# Mutating a nanobody against nuclear transport factor 2

The target is nuclear transport factor 2 from Candida/Metschnikowiaceae.

Target sequence: MSVDFNTVATEFCNFYYQQFDNDRSQLGNLYREQSMLTFETSQLQGSKDIVEKLAGLPFAKVAHRISTLDAQPASPQGDILVMVTGELLIDEEQNAQRYSQVFHLIPDGSSYYVFNDIFRLNYS

Starting nanobody, numbered sequentially rather than by an antibody scheme: EVQLQASGGGLVQAGGSLRLSCAASRSLSDIKGMGWYRQAPGKQRELVASIYSEHFIFYPDSVKGRFAISRDNAENTVYLQMNSLKPEDTAVYYCNTRDRDDRNFWGQGTQVTVSS

The predicted pose of the binder on its target:
């Protein structure tokens, strides 16, 4: 198996953020019952609780813009660690908020799922 | 700039199938992903399939299991296979792509009409 983890990570992030920004209530298929999300101070486990958190965030519109993306193999098993820094435009706000996010992607058939997801707004 | 040519629409009876094609004027390697949207009269345009790679494909529940998106990089073409069509699938279908700068490009659309 000769998978380019940089290519997969780039494709995943473009896919994830497009789906997130379009309809984050539909993200459930990207997570599993063992998946964990840390969103700021909240820690959640399982696809249902993770999607409920994301769908319940207090904004109607969001746009992610990636500034940097780094990827490495997370283990010899083909999973991928992805580090993103970027900007969020929320609703009609003029100023973007900066964020960092880490994804841990595990192969699942012909695709990947998110096993770990850590999101942090960057405060100076 | 990317120009998109959508084709393959038509009239079909409920339960039938159609295959839509969307040919891009430039290499698919210059884009992030491609999708198919549809818009019925008086309704908002909705996403029905997207493909970012063979690893990352999305379908909403309304078409999951009935529609299949694929792409052919050698032909710069994306396909939407639509099976088990229902009258509710009647709409103009548009293909869309985003380039590496997140600019959206839309095809002109192709009419799909599903009769009962």
């Amino acid at each position: 198996m000769s998978v380019d983890f940089n290519t997969v990570a780039t494709e995943f992030c473009n896919f994830y953020y497009q789906q997130f920004d379009n309809d984050r209530s539909q993200l459930g298929n990207l997570y599993r019952e063992q998946s964990m999300l840390t969103f700021e101070t909240s820690q959640l486990q399982g696809s249902k609780d993770i999607v409920e958190k994301l769908a319940g965030l207090p904004f109607a519109k969001v746009a992610h813009r990636i500034s940097t993306l780094d990827a490495q193999p997370a283990s010899p098993q083909g999973d991928i660690l992805v580090m993103v820094t970027g900007e969020l435009l929320i609703d009609e706000e003029q100023n973007a908020q900066r964020y960092s996010q880490v994804f841990h992607l595990i192969p699942d058939g012909s695709s990947y799922y998110v096993f770990n997801d850590i999101f942090r707004l960057n405060y100076s | 700039e990317v120009q998109l040519q959508a084709s393959g629409g038509g009239l079909v009876q409920a339960g039938g199938s159609l295959r839509l094609s969307c040919a891009a004027s430039r290499s698919l390697s210059d884009i992030k992903g491609m999708g198919w949207y549809r818009q019925a009269p008086g309704k908002q345009r909705e996403l029905v399939a997207s493909i970012y790679s063979e690893h990352f494909i999305f379908y909403p529940d309304s078409v999951k299991g009935r529609f299949a998106i694929s792409r052919d990089n050698a032909e710069n073409t994306v396909y939407l296979q639509m099976n088990s069509l229902k009258p509710e699938d009647t709409a103009v279908y548009y293909c869309n792509t985003r380039d590496r700068d997140d600019r959206n490009f839309w095809g002109q659309g192709t009419q799909v009409t599903v009769s009962s």

All structures and binding changes described here were predicted by computer, and none was measured in the lab.

## Design 1: I31→F and R98→I

Together, I31→F in the nanobody's CDR1 loop and R98→I in CDR3 were expected to enhance affinity. Position 31 had no lasting hold on the target with either side chain. R98 had hydrogen-bonded to the target's helix residue Q18, and isoleucine gave up that bond while still resting against Q18. Neither mutation could be credited separately, and both entered the current lead.

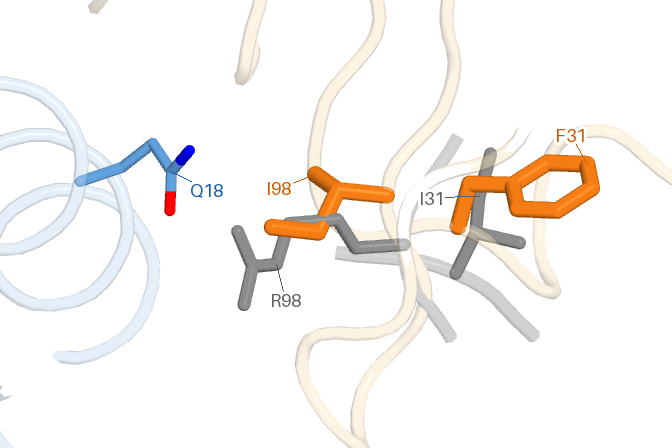
R98→I and I31→F with target Q18, showing old side chains in gray, new ones in orange and the target's residues in blue. In every panel, a dashed line is a polar contact in that particular model; only those that persist from model to model count as bonds in the text.

## Design 2: I57→A and N104→D

Predicted binding was much weaker with I57→A in CDR2 and N104→D in CDR3. I57 had only grazed target F15, and N104 had no consistent partner. The mutant could not be placed reliably on the target, and the sparse original contacts did not explain why. The pair was dropped.

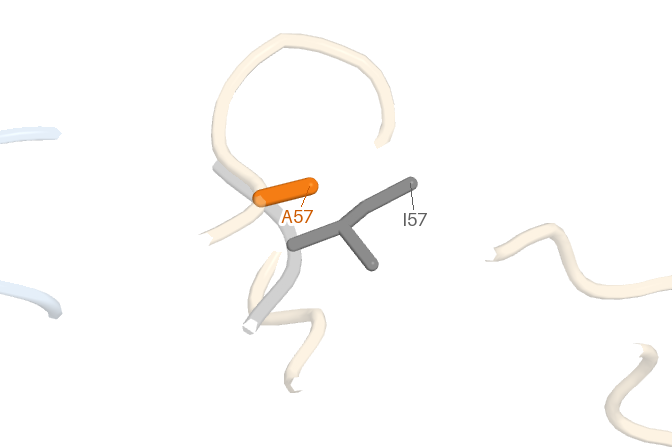
I57→A, with no target residue near enough to draw.

## Design 3: Y52→R

Y52→R in CDR2 was predicted to impair binding severely. The tyrosine had lain against N14, F15 and Q18 on a target helix, whereas the arginine version found no dependable binding position. A positively charged group may have been a poor match for the greasy ring of F15. Tyrosine stayed.

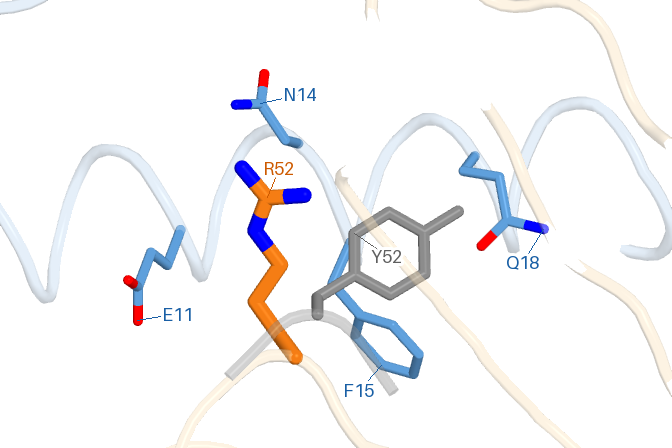
Y52→R beside target E11, N14, F15 and Q18.

## Design 4: N104→D

On its own, N104→D left predicted binding essentially unchanged and was not kept. Neither the amide nor the similarly sized acid engaged the target steadily. This pointed to I57→A as the likely problem in design 2, perhaps because isoleucine helped support the shape of CDR2.

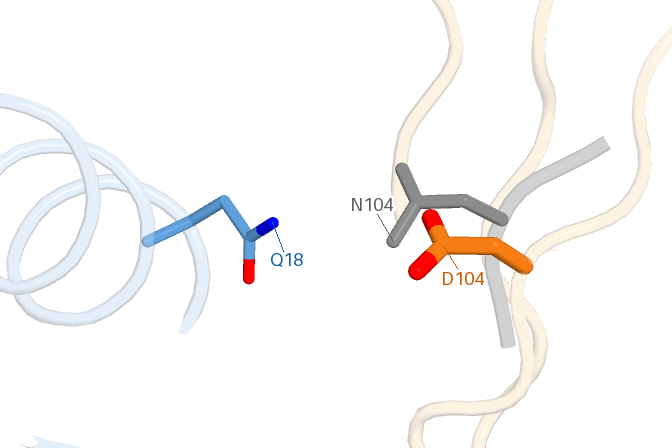
N104→D near target Q18.

## Design 5: F58→H and N104→Q

Combining F58→H in CDR2 with N104→Q was expected to reduce affinity. Histidine still met target F15, as phenylalanine had, and position 104 remained unengaged. A smaller, more polar ring might have been a poorer partner for F15, though the two mutations were not separated. Neither was retained.

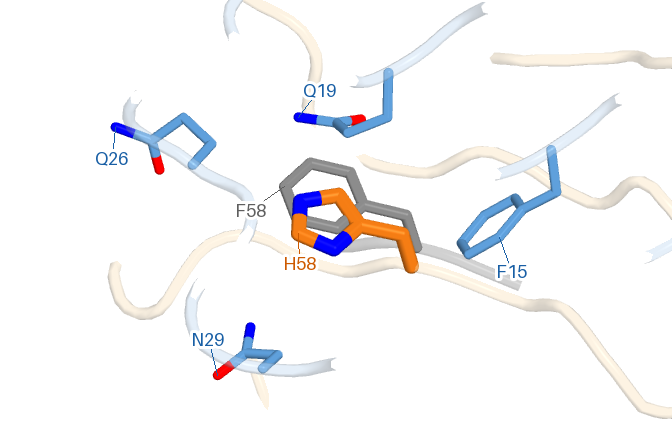
F58→H with target F15, Q19, Q26 and N29.

## Design 6: E54→R and F58→I

Two CDR2 mutations, E54→R and F58→I, made predicted binding far weaker. E54 had just brushed the target's loop residue S110, while F58 had leaned on target F15. With one charge reversed and one aromatic ring removed, the modelled complex became uncertain. Either change could have been responsible, and both were discarded.

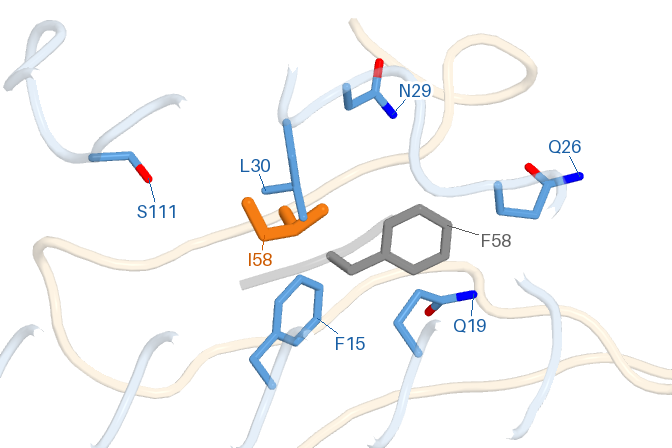
F58→I among target F15, Q19, Q26, N29, L30 and S111.

## Design 7: Y52→N

A large drop in predicted affinity followed Y52→N. Asparagine kept the contact with target F15 but lost those with N14 and Q18. The nanobody's S50 gained a hydrogen bond to target Q19, which apparently could not make up for a short, polar side chain covering less of the helix. The current lead stood.

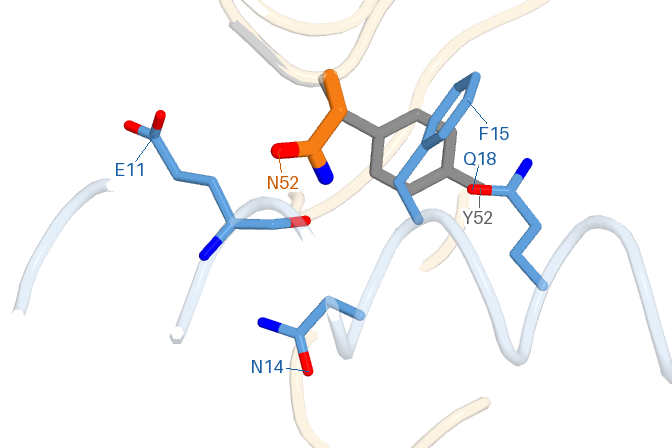
Y52→N alongside target E11, N14, F15 and Q18.

## Design 8: Y52→V and F58→R

Y52→V with F58→R was predicted to impair binding greatly. Both original rings had rested on target F15, and without them no convincing arrangement of the two proteins emerged. Valine's short reach, arginine's charge or both may have disturbed this hydrophobic cluster. The lead kept its rings.

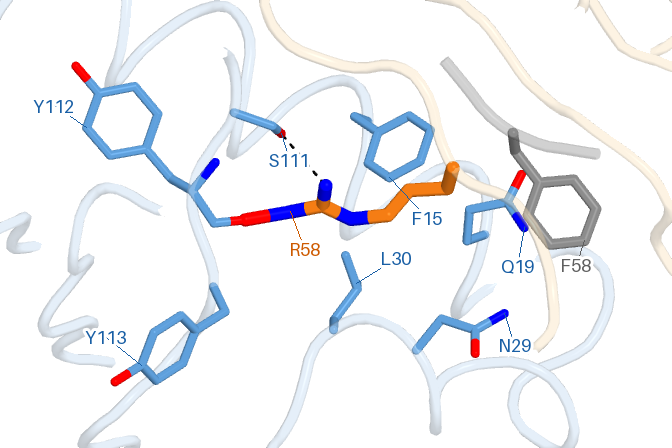
F58→R with target F15, Q19, N29, L30, S111, Y112 and Y113.

## Design 9: E54→D

Predicted binding was weaker after E54→D. Aspartate preserved the negative charge on a side chain one carbon shorter, and it skimmed target S110 just as glutamate had. The contacts offered no explanation for the loss. Glutamate was retained.

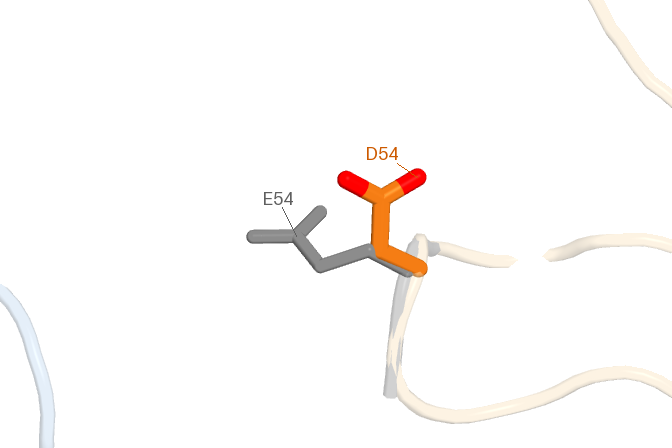
E54→D, with no target residue within drawing range.

## Design 10: I98→E

I98→E in CDR3 was predicted to improve binding. Isoleucine had sat against target Q18, whereas glutamate made no persistent contact. Instead, the nanobody's framework residue Y37 formed a hydrogen bond to Q18. The benefit may therefore have been indirect, with the glutamine's amide gaining a polar partner. This design became the current lead.

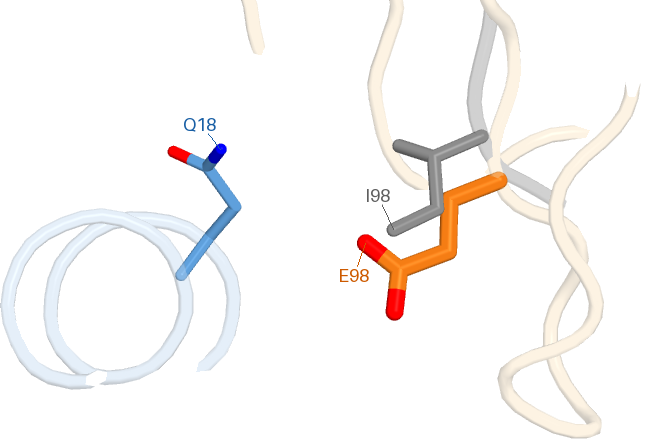
I98→E near target Q18.

## Design 11: Y52→F

Y52→F was expected to have little effect on affinity. Phenylalanine covered the same target residues as tyrosine, N14, F15 and Q18, and the nanobody's L47 picked up a contact with target N22. The tyrosine hydroxyl thus seemed dispensable, but removing it brought no clear advantage, so the lead was unchanged.

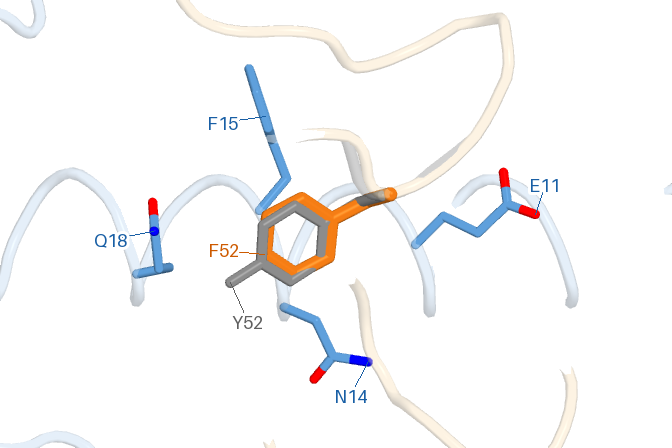
Y52→F next to target E11, N14, F15 and Q18.

## Design 12: F56→E

With F56→E in CDR2, predicted binding became much weaker. The ring had nestled among target V8, E11, F12, F15 and Y112, a largely hydrophobic patch, and the mutant had no well-defined place on the target. Glutamate probably both removed nonpolar contact and brought a negative charge close to target E11. F56 stayed.

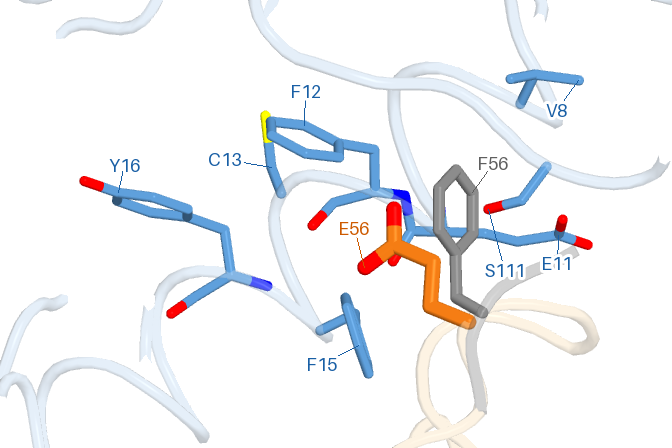
F56→E, laid onto the earlier design's pose, with target V8, E11, F12, C13, F15, Y16 and S111.

## Design 13: K32→Y and E54→W

K32→Y in CDR1 and E54→W in CDR2 were together expected to reduce affinity sharply. K32 had lain against target N14, and E54 had been at the fringe of target S110. Exchanging these flexible, charged residues for bulky rings left the binding position unresolved. Crowding was a possible cause, though it could not be pinned on either mutation, and neither was kept.

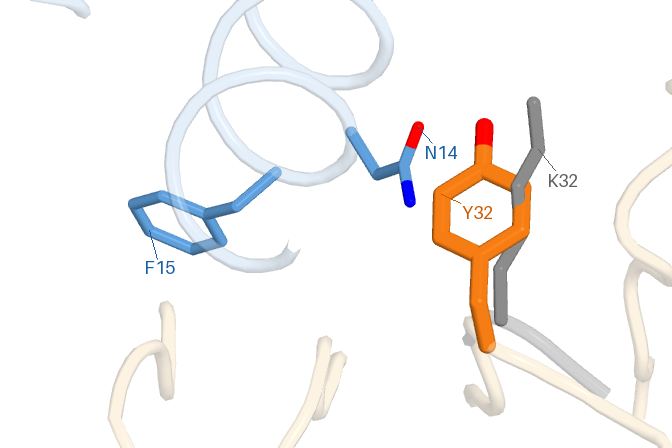
K32→Y, laid onto the earlier design's pose, with target N14 and F15.

## Design 14: S50→G and S53→T

The CDR2 pair S50→G and S53→T was predicted to impair binding heavily. S50 had lightly touched target F15, Q18 and Q19, while S53 had hydrogen-bonded to target E11. No trustworthy complex was obtained for the mutant. Threonine's extra methyl might have hindered that bond, or glycine might have loosened the backbone. Both serines remained.

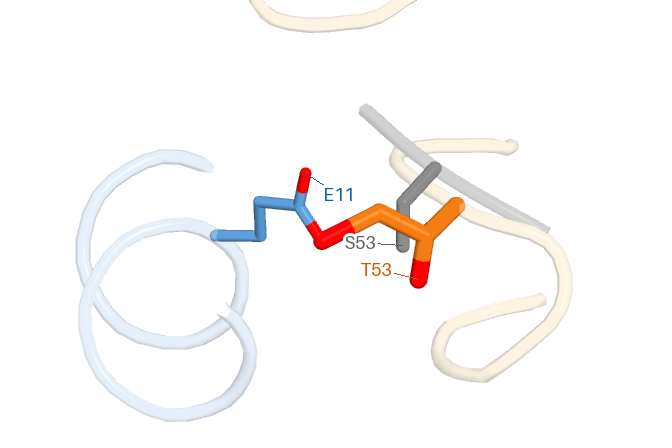
S53→T beside target E11.

## Design 15: Y52→F and D102→G

Predicted affinity fell steeply when Y52→F was joined by D102→G in CDR3. Y52 had covered target N14, F15 and Q18, and D102 had made only glancing contact with R65 on a target strand. The mutant's placement was unreliable. Since Y52→F alone had been neutral, suspicion fell on D102→G, which may have removed a charge attraction or made CDR3 too flexible. The pair was set aside.

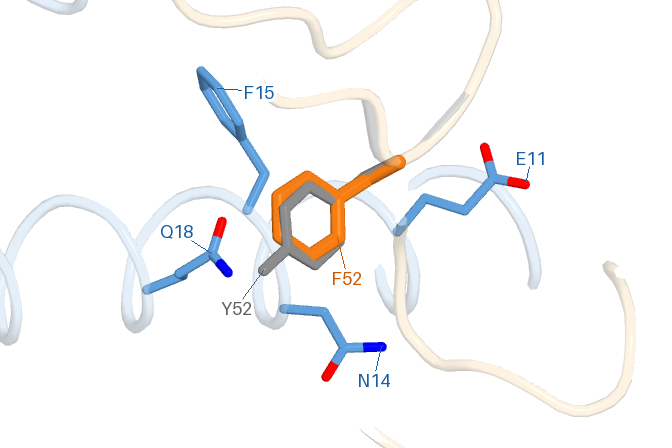
Y52→F with target E11, N14, F15 and Q18.

## Design 16: Y52→L

Y52→L gave far weaker predicted binding and was not adopted. Tyrosine's contacts with target N14, F15 and Q18 gave way to an ill-defined complex. Hydrophobicity alone was evidently not enough here, and leucine's forked end may have fitted the helix surface poorly.

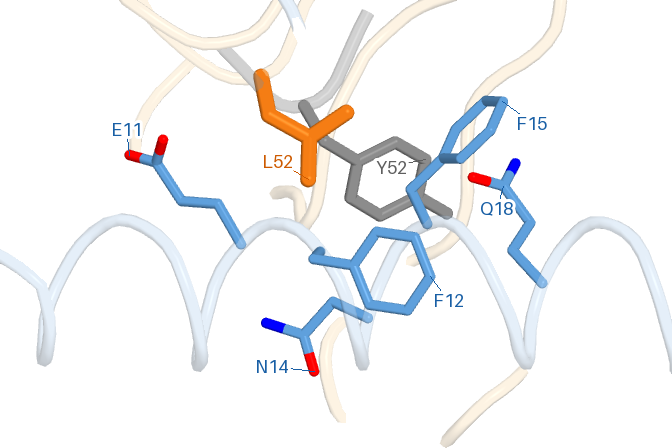
Y52→L among target E11, F12, N14, F15 and Q18.

## Design 17: Y52→M

Y52→M was expected to enhance affinity. Methionine kept target N14 and F15, let go of Q18 and reached E11, and the nanobody shifted on the target. Its framework became more involved: Y37 moved its hydrogen bond from target Q18 to Q19, R45 made a backbone hydrogen bond to target Q26, and L47 settled against target F15.

In exchange, the nanobody's H55 lost its bond to the backbone of target S110, and S53 no longer pressed against target E11, though their hydrogen bond survived. Methionine's long, unbranched side chain may have allowed a fit that leucine could not. This became the current lead.

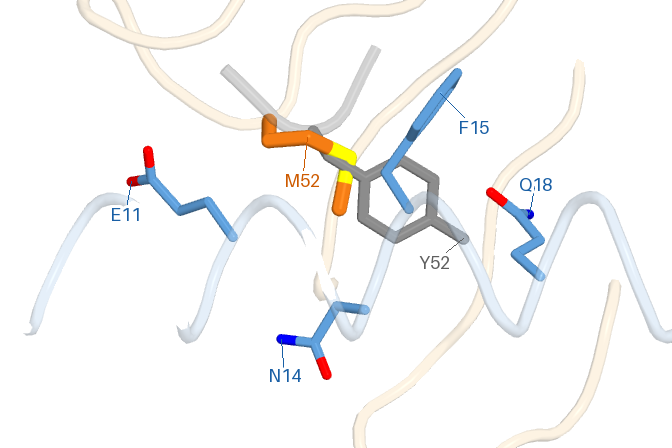
Y52→M against target E11, N14, F15 and Q18.

## Design 18: N104→D

In the shifted complex, N104→D made no appreciable difference to predicted binding. N104 now hydrogen-bonded to target Q18, which aspartate only brushed, while the nanobody's H55 gained a contact with target V3. Either these changes offset each other or that bond mattered little. The mutation was not carried forward.

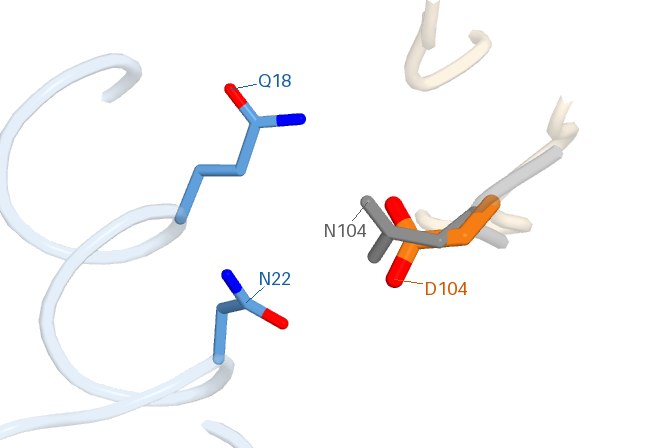
N104→D near target Q18 and N22.

## The final design and what this target wants

Design 17 was the best overall, carrying I31→F, Y52→M and R98→E (by way of isoleucine). Its predicted binding was much stronger than the starting nanobody's, and its interface was modelled with confidence.

Final sequence: EVQLQASGGGLVQAGGSLRLSCAASRSLSDFKGMGWYRQAPGKQRELVASIMSEHFIFYPDSVKGRFAISRDNAENTVYLQMNSLKPEDTAVYYCNTEDRDDRNFWGQGTQVTVSS

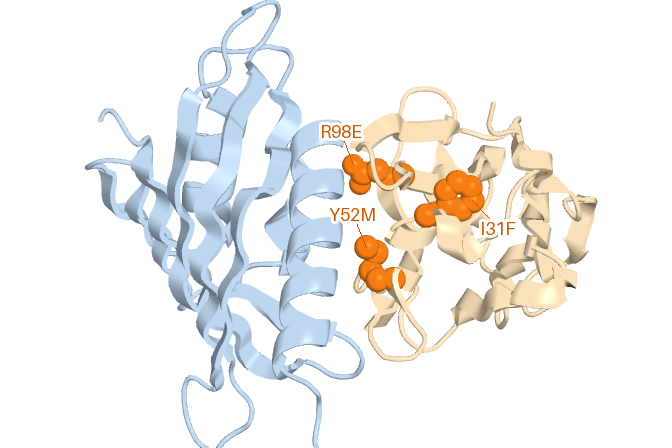
The final complex, with the target in pale blue, the nanobody in pale orange and side chains that differ from the start as orange spheres.

The predictions favor a mostly hydrophobic cluster around target F15, supplied by the nanobody's L47, M52, F56 and F58 along with S50. Position 52 did best with methionine and tolerated tyrosine or phenylalanine. Phenylalanine looked well suited to position 56, where it also covered target E11 and F12, and to position 58, although that site was only mutated in pairs.

Around this core, the predictions favor polar partners. In the final model, the nanobody's S53 hydrogen-bonded to target E11, Y37 to target Q19, and N96 and N104 to target Q18, against which E98 now rested. The backbone of I57 bonded to target S110, and framework K64 formed a salt bridge with target D108. Most of these bonds were never tested individually.

The predictions argue against arginine, asparagine or leucine at nanobody position 52, glutamate at 56 and aspartate at 54. Trimming I57 or D102 also looked risky, a reminder that residues with little direct contact may still matter.